# Fitting a minibinder to the VapC ribonuclease

The starting design is a helical minibinder of 64 residues, set against ribonuclease VapC from the DPANN group of archaea.

Target sequence: MILLDTDIFIDHLRNVKSALDFFESLQQRDDVFFSAITEAELIAGSENNDPEKKEVLLHFLFCWNKIEVTNPIAVLAGDLKRKYNFLLPDAIIAATALHNNMEILTRNLKDFKKIKGLIVKAPY

Starting binder: MSFSSNLSEEQKAALREIYRRFLERGAFTDEDRAIIERIASDFADDDNPFFRRFIRRALRIARQ

Here is the predicted structure of the unmutated complex.
Amino acid sequence: MILLDTDIFIDHLRNVKSALDFFESLQQRDDVFFSAITEAELIAGSENNDPEKKEVLLHFLFCWNKIEVTNPIAVLAGDLKRKYNFLLPDAIIAATALHNNMEILTRNLKDFKKIKGLIVKAPY
Amino acid sequence: MSFSSNLSEEQKAALREIYRRFLERGAFTDEDRAIIERIASDFADDDNPFFRRFIRRALRIARQ
């Protein structure tokens, strides 16, 4: 099971070639996840003032498994933020992966590798 | 992701409404399922791999 960090989705939205290829490589997997906090971060982009662009983004996110920020994930995220001095969205993503025994795929290996017990890989 | 360019405007509008209701309620109606089943059958070989994935997931959920 893999959890995608927000930066991978941002690269895809910007038509970065390696991100486009990466998402195409995932077409046959059913174990690809993202956090609800990633959805919030993506929707916050000013391009989503256009309802058609917002709809396109939401349909793309429907292709993957969303994990809600549950009570135990939120508590763990608070502990991780305090312990490792993360920004809160990153702490939520890390807590989601730890709570669900997932690997994180991210371009930000350096920050996530600080967390003990977390498996972190680059997507490309 | 945009829907497949091979969908009619009526099919696109139906999918948008079905998806909007799903986001609000977490489920598809029997009428929604019938539409999803028709589109999944008619567009099984669509060129857009993300649209194929979208409709396959919608169909799986609709059959729950």

The binder's first and third helices meet the target helix that carries E55, L58, H59, F60, F62 and C63. Binder residues Y19, F22, F54, A58 and I61 gather around the target's F62, while the binder's M1 and F3 reach target F60 and H59 from the N-terminal loop. The third helix also extends toward the target's Q27, W64 and N65.

All structures and binding outcomes here are computational estimates, and none has been measured. Each mutant is made from the best design so far and compared with it. Mutations always refer to the binder.

## Helices 1 and 3 across the target face

What happens with R53→W, in the third helix? The mutant underperforms in silico by a wide margin. The arginine hydrogen-bonds to the backbone of target Q27, R29 and C63 and lies against C63 and W64. With tryptophan, the model cannot place the binder reliably. A rigid indole probably cannot stand in for a flexible side chain whose tip donates hydrogen bonds in several directions.

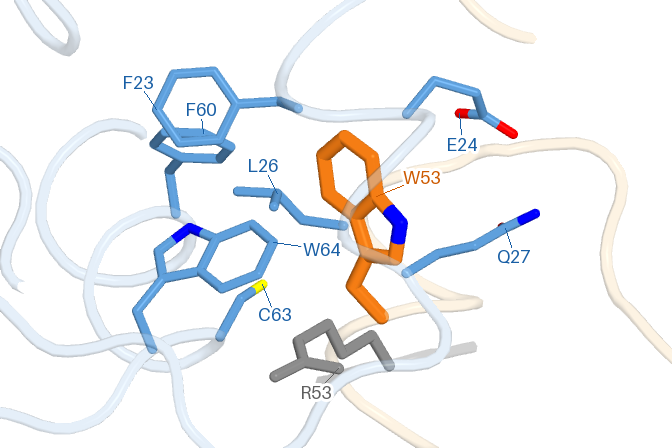
R53→W near target Q27, C63 and W64, with the old side chain in gray, the new one in orange and target residues in blue. Throughout, dashed lines are the polar contacts of just the one model drawn; the text follows the consensus of the predictions, so the two can differ.

How does the combination M1→Q/Y19→L/R60→P fare? It gives a predicted loss. Originally, M1 rests on target F60, Y19 lies across target L58, H59 and F62 with a hydrogen bond to the L58 backbone, and R60 just grazes target D30. The mutant has no dependable pose. Lost nonpolar surface could be responsible, as could a proline disrupting the third helix, but the three mutations cannot be judged separately here.

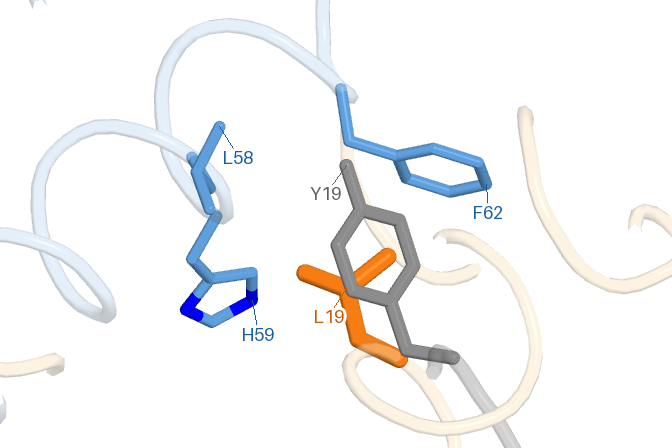
Y19→L beside target L58, H59 and F62.

What does F54→L do in the third helix? By the model, the binder becomes less likely to bind. The phenylalanine sits against target H59 and F62, and without it the binder's placement is uncertain. Leucine is also hydrophobic, so the result suggests that this site needs the size or flat face of a ring.

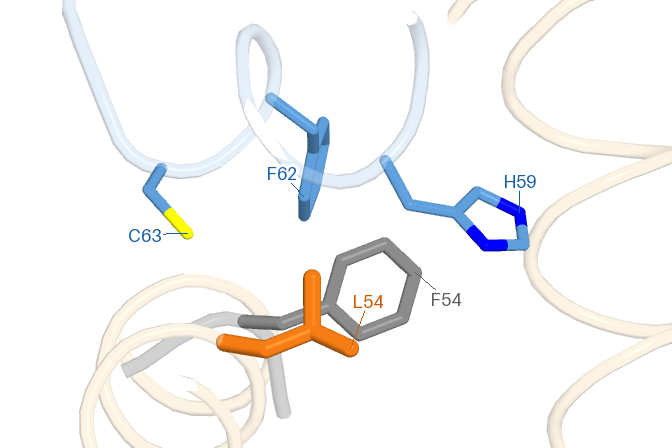
F54→L with target H59, F62 and C63.

What follows from F50→E, near the start of the same helix? Predicted binding is about unchanged, and the mutation is not kept. The phenylalanine touches target F23, E24, Q27, F60 and W64, whereas the glutamate has no lasting contact with the target. The binder also adopts a different pose, so the tie does not show that the original arrangement tolerates a charge here.

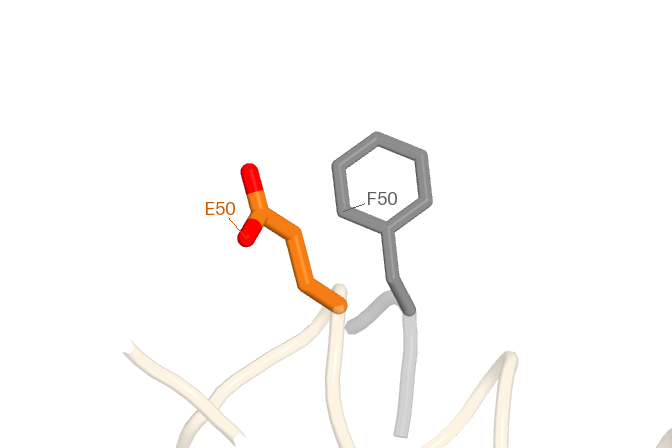
F50→E, with the old binder laid onto the new pose and no target residue close enough to draw.

How does the first helix respond to R16→V? The mutation is predicted to destabilize the complex. The arginine lies along target E55 and forms a salt bridge with it, and the valine mutant finds no clear position. Valine has neither the charge nor the reach for that pairing, and its branched side chain is less favorable in a helix.

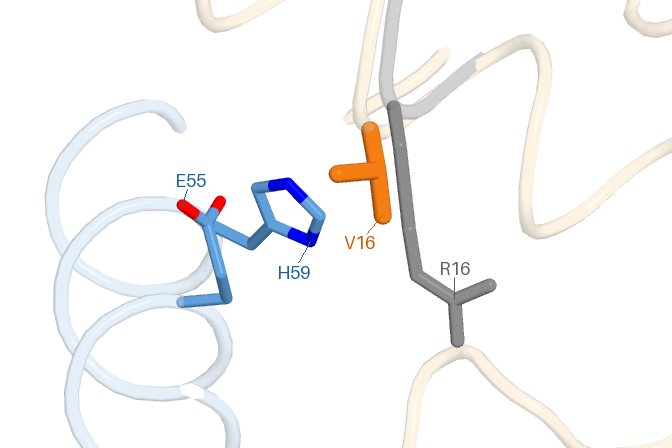
R16→V near target E55 and H59.

What is the effect of P49→A, where the third helix begins? This mutant underperforms in silico. The proline leans on target Q27, and with alanine the pose becomes unreliable. Alanine offers less surface and frees a backbone that proline holds rigid, though it is unclear which of these matters.

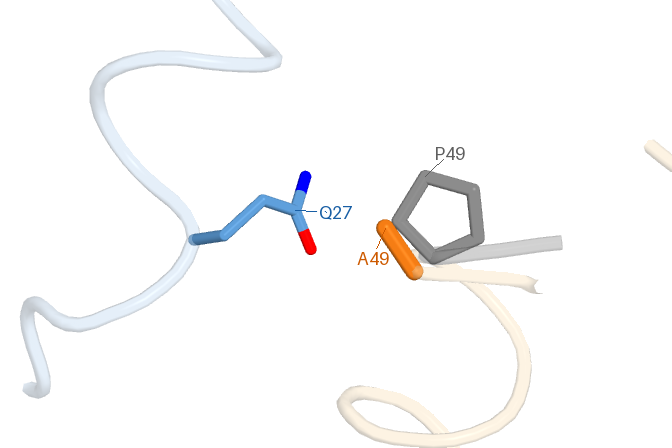
P49→A next to target Q27.

What about R53→N? The predicted loss is large. The arginine's hydrogen bonds to the backbone of target Q27, R29 and C63 give way to a complex that the model cannot settle. Asparagine can donate hydrogen bonds, but it is probably too short to reach these partners.

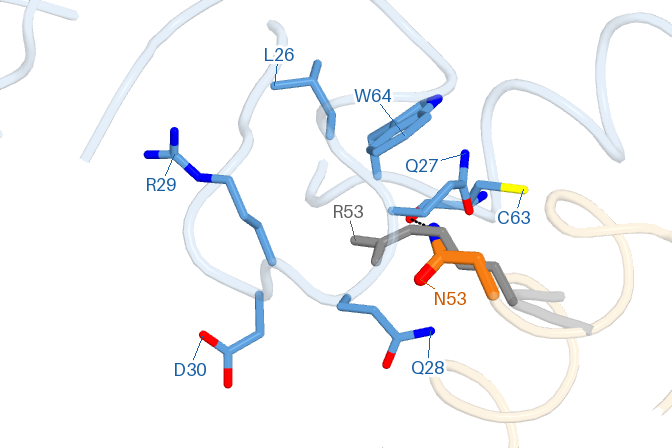
R53→N with target Q27, R29, C63 and W64.

And R53→M? The mutant is less likely to bind, by the model, though the drop is smaller than with tryptophan or asparagine. Again no trustworthy pose emerges. Methionine resembles the long stem that arginine lays against target C63 and W64, but it lacks the hydrogen-bonding tip. Together, the three substitutions suggest that both stem and tip contribute.

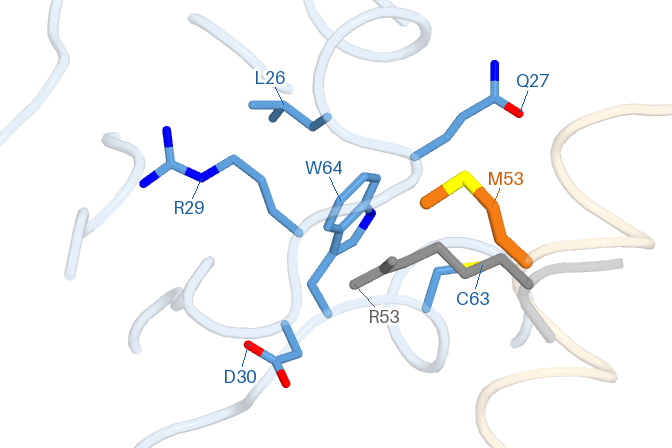
R53→M among target Q27, R29, C63 and W64.

What comes of Y19→E, in the first helix? It is predicted to destabilize the complex severely. The tyrosine covers target L58, H59 and F62, and its replacement leaves the binding mode unresolved. A carboxylate is costly to strip of water, which likely makes it a poor partner for this largely nonpolar patch.

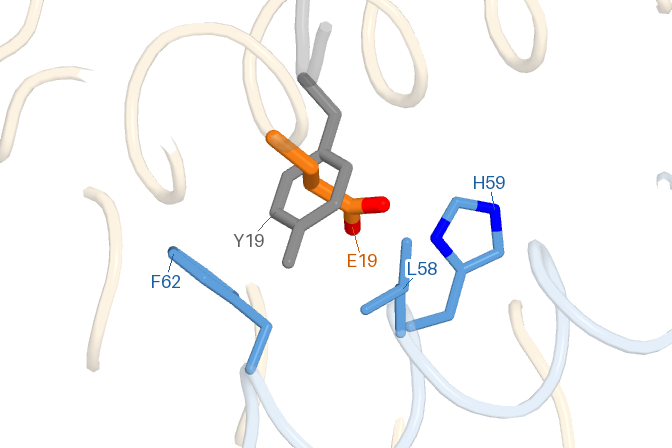
Y19→E facing target L58, H59 and F62.

How does R57→Q fare, midway along the third helix? It brings a large predicted gain and becomes the best design so far. The arginine hydrogen-bonds to target N65 and to the backbone of F62 and C63. Glutamine keeps the bonds to N65 and F62, trades the C63 backbone for that of W64, and rests against F62 as well as C63. Its amide both donates and accepts hydrogen bonds, which may suit the exposed backbone where this target helix ends.

Other contacts shift too. Binder F50 leaves target F23 and gains H59 and C63, and binder R53 settles against target Q27. Binder P49 eases off Q27, while R16 keeps its salt bridge to target E55 but no longer lies along it.

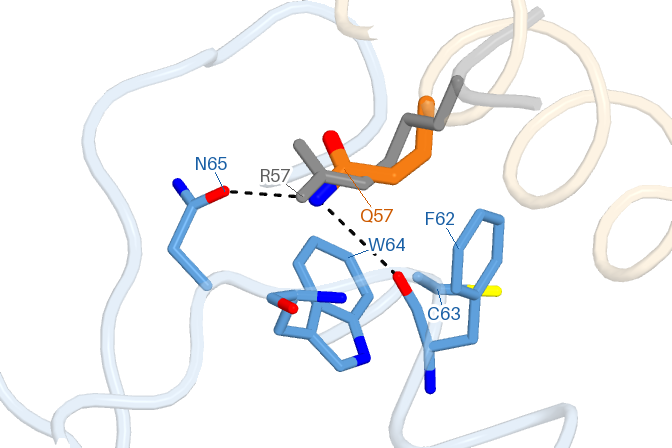
R57→Q with target F62, C63, W64 and N65.

## Around the target's E55, L58 and F62

With Q57 in place, what does R16→M do? The result is a predicted loss. Methionine touches target E55 and H59 but cannot form the arginine's salt bridge to E55, and binder Q57 loses its hydrogen bond to the target's F62 backbone. Since valine also underperforms in silico, the positive charge seems more useful here than nonpolar contact.

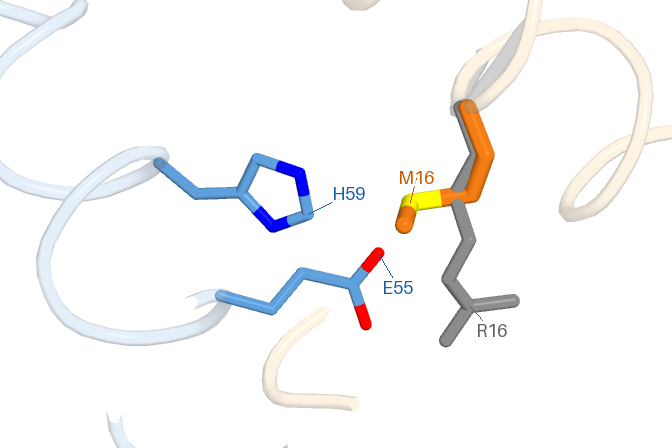
R16→M beside target E55 and H59.

What happens with Y19→F? The mutant outperforms the best design so far in silico, and F19 is carried forward. Both rings contact target L58, H59 and F62, so the contacts alone do not explain the gain. By this stage the tyrosine no longer shows its hydrogen bond to the L58 backbone, and removing the hydroxyl may avoid burying an unpaired polar group.

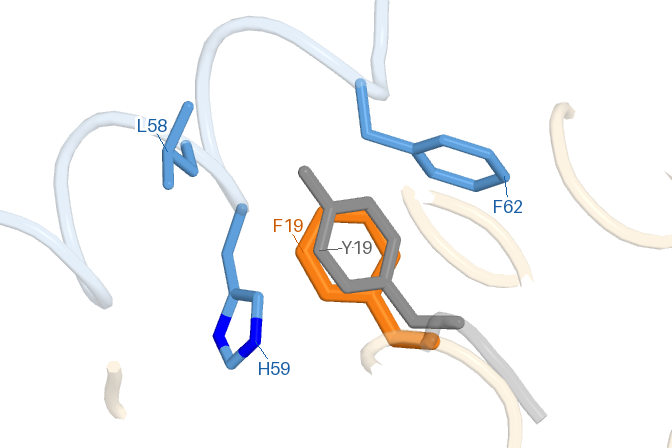
Y19→F against target L58, H59 and F62.

How does I61→D fare, near the binder's C-terminus? By the model, binding becomes far less likely. The isoleucine rests on target F62, and the aspartate mutant cannot be placed with confidence. A short, charged side chain is presumably a poor cover for an aromatic ring, and aspartate may also weaken the helix.

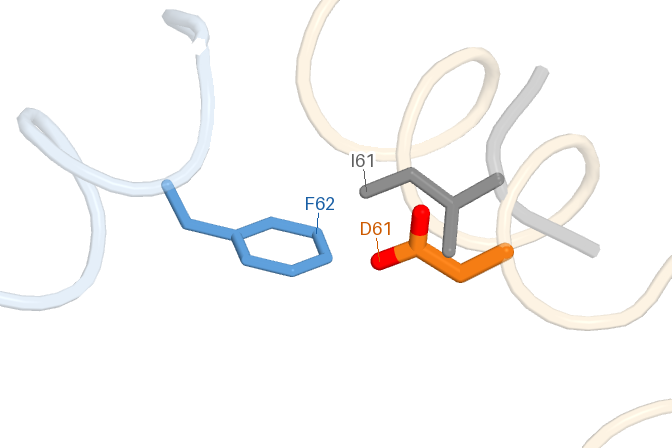
I61→D near target F62.

## The second helix and the edges of the interface

What is the effect of D42→E, in the second helix? The predicted outcome is essentially the same, and D42 stays. Neither side chain holds a contact with the target. Lengthening an acidic residue away from the interface would be expected to matter little.

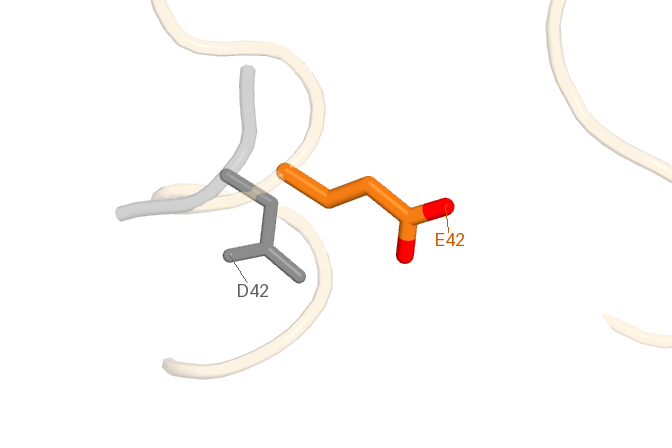
D42→E, with no target residue close enough to draw.

What does P49→S do? It is predicted to stabilize the complex, and it joins Q57 and F19 in the best design so far. The proline now only brushes target Q27, and serine lightly touches both E24 and Q27. Such faint contacts do not establish a cause, but a hydroxyl could suit these polar neighbors. That would fit the predicted loss with alanine, although alanine was tried on the starting design.

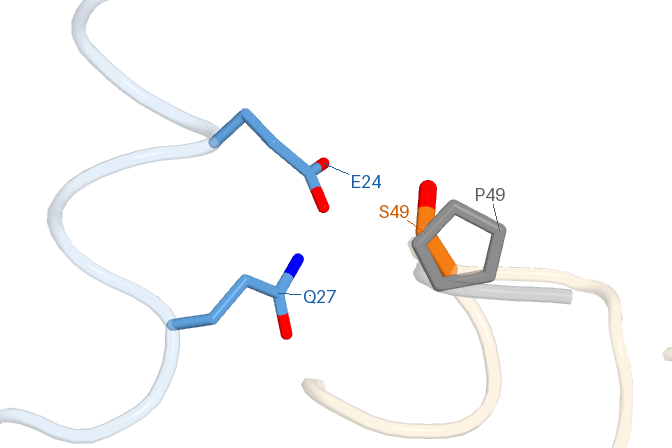
P49→S near target E24 and Q27.

## The nonpolar patch and its border

What follows from F19→L? The mutant underperforms badly in silico. Leucine still meets target H59 and F62 but loses the ring's contact with L58. At the N-terminus, binder M1 leaves target H12 and F60, and binder F3 leaves target H59.

New contacts do not make up the difference: binder R16 lies along target E55, binder L23 reaches target L58, and binder R52 forms a salt bridge with target E24. Position 19 appears to need a ring broad enough to span the patch.

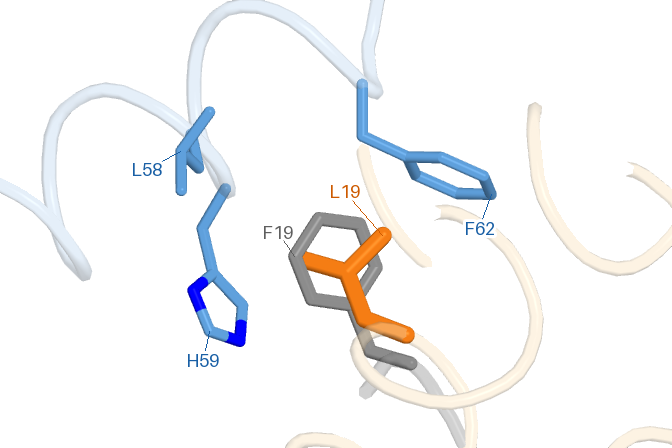
F19→L with target L58, H59 and F62.

How does I61→D fare now that S49 is present? The predicted loss is large once again. The isoleucine's contact with target F62 is replaced by an uncertain pose. The same result in both backgrounds supports keeping a nonpolar side chain here.

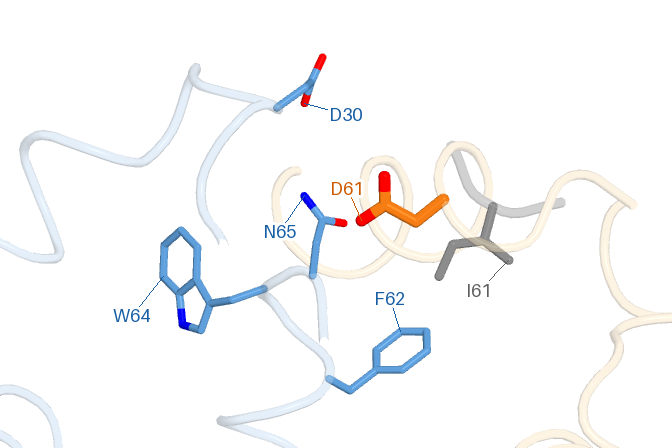
I61→D laid onto the earlier design's pose, with target D30, F62, W64 and N65.

What happens with L23→R/S41→A/I55→M, one mutation in each helix? The combination gives a predicted gain, and all three are kept. Leucine 23 only skims target L58, whereas arginine lies against it, plausibly using its long stem. Binder positions 41 and 55 have no persistent target contact before or after, though alanine and methionine could favor the helical fold. No mutant separates the three, so the gain belongs to the set.

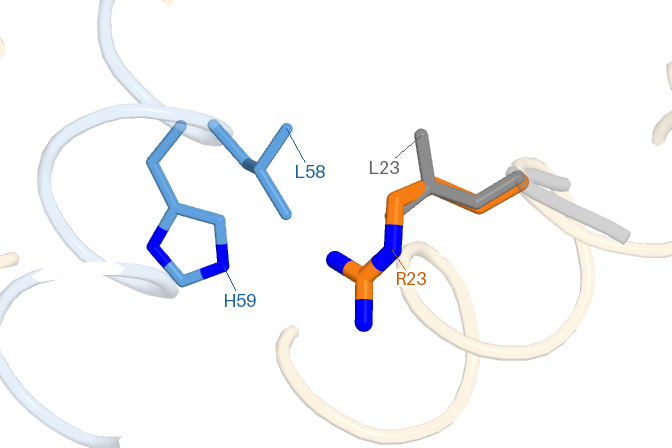
L23→R beside target L58 and H59.

What comes of F50→L/F54→E/Q57→F, all in the third helix? This mutant is much less likely to bind, by the model. At position 50, leucine keeps target F60 but loses H59 and C63. At 54, glutamate still touches target H59 and F62 and adds a hydrogen bond to H59, but loses C63. At 57, phenylalanine lies against target F62, C63 and W64 but gives up the glutamine's hydrogen bonds.

Binder M1 also leaves target H12 and V56, and binder F19 leaves target L58. In exchange, binder R23 forms a salt bridge with target E55, S49 rests on target Q27, and R56 hydrogen-bonds to the Q27 backbone. The mutant probably suffers from putting charge on a nonpolar patch and a ring on a polar one, though no single mutation can be blamed.

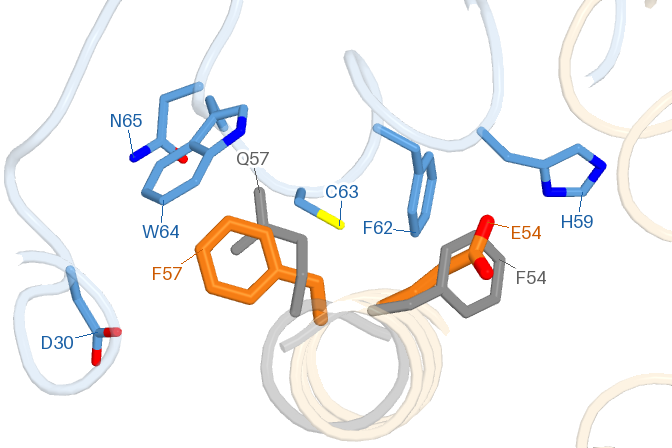
Q57→F and F54→E with target H59, F62, C63, W64 and N65.

## The resulting interface

The best design overall carries Y19→F/L23→R/S41→A/P49→S/I55→M/R57→Q. It far outperforms the start in silico, and its interface is predicted with confidence.

Final binder: MSFSSNLSEEQKAALREIFRRFRERGAFTDEDRAIIERIAADFADDDNSFFRRFMRQALRIARQ

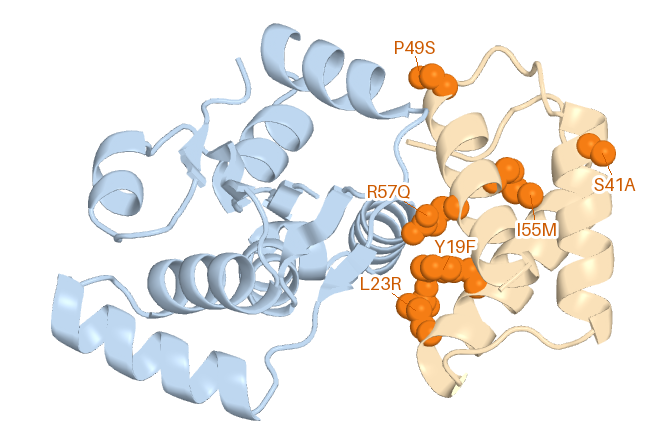
The whole final complex, with the target in pale blue, the binder in pale orange and the side chains that differ from the start as orange spheres.

The predictions favor a nonpolar center built around the target's L58, H59, F60, F62 and C63. Binder positions 19 and 54 do best with phenylalanine, and 61 with isoleucine rather than aspartate. Binder M1, F3, F22, R23, F50 and A58 complete this surface, although their individual contributions are less certain.

Beside that center, the predictions favor side chains that hydrogen-bond to the target's backbone. Arginine at binder position 53 reaches target Q27, R29 and C63, while glutamine at 57 engages the backbone of F62 and W64 and also bonds to N65. In the final model, binder S49 hydrogen-bonds to target E24 and Q27, and binder R56 and R60 form salt bridges with target D30. Arginine is also preferred at binder position 16, although its earlier salt bridge to target E55 is not among the final contacts.

By the model, the changes to avoid are acidic residues at binder positions 19 and 61, leucine in place of the rings at 19 and 54, and replacements for R53 that lack its reach or its hydrogen-bonding tip.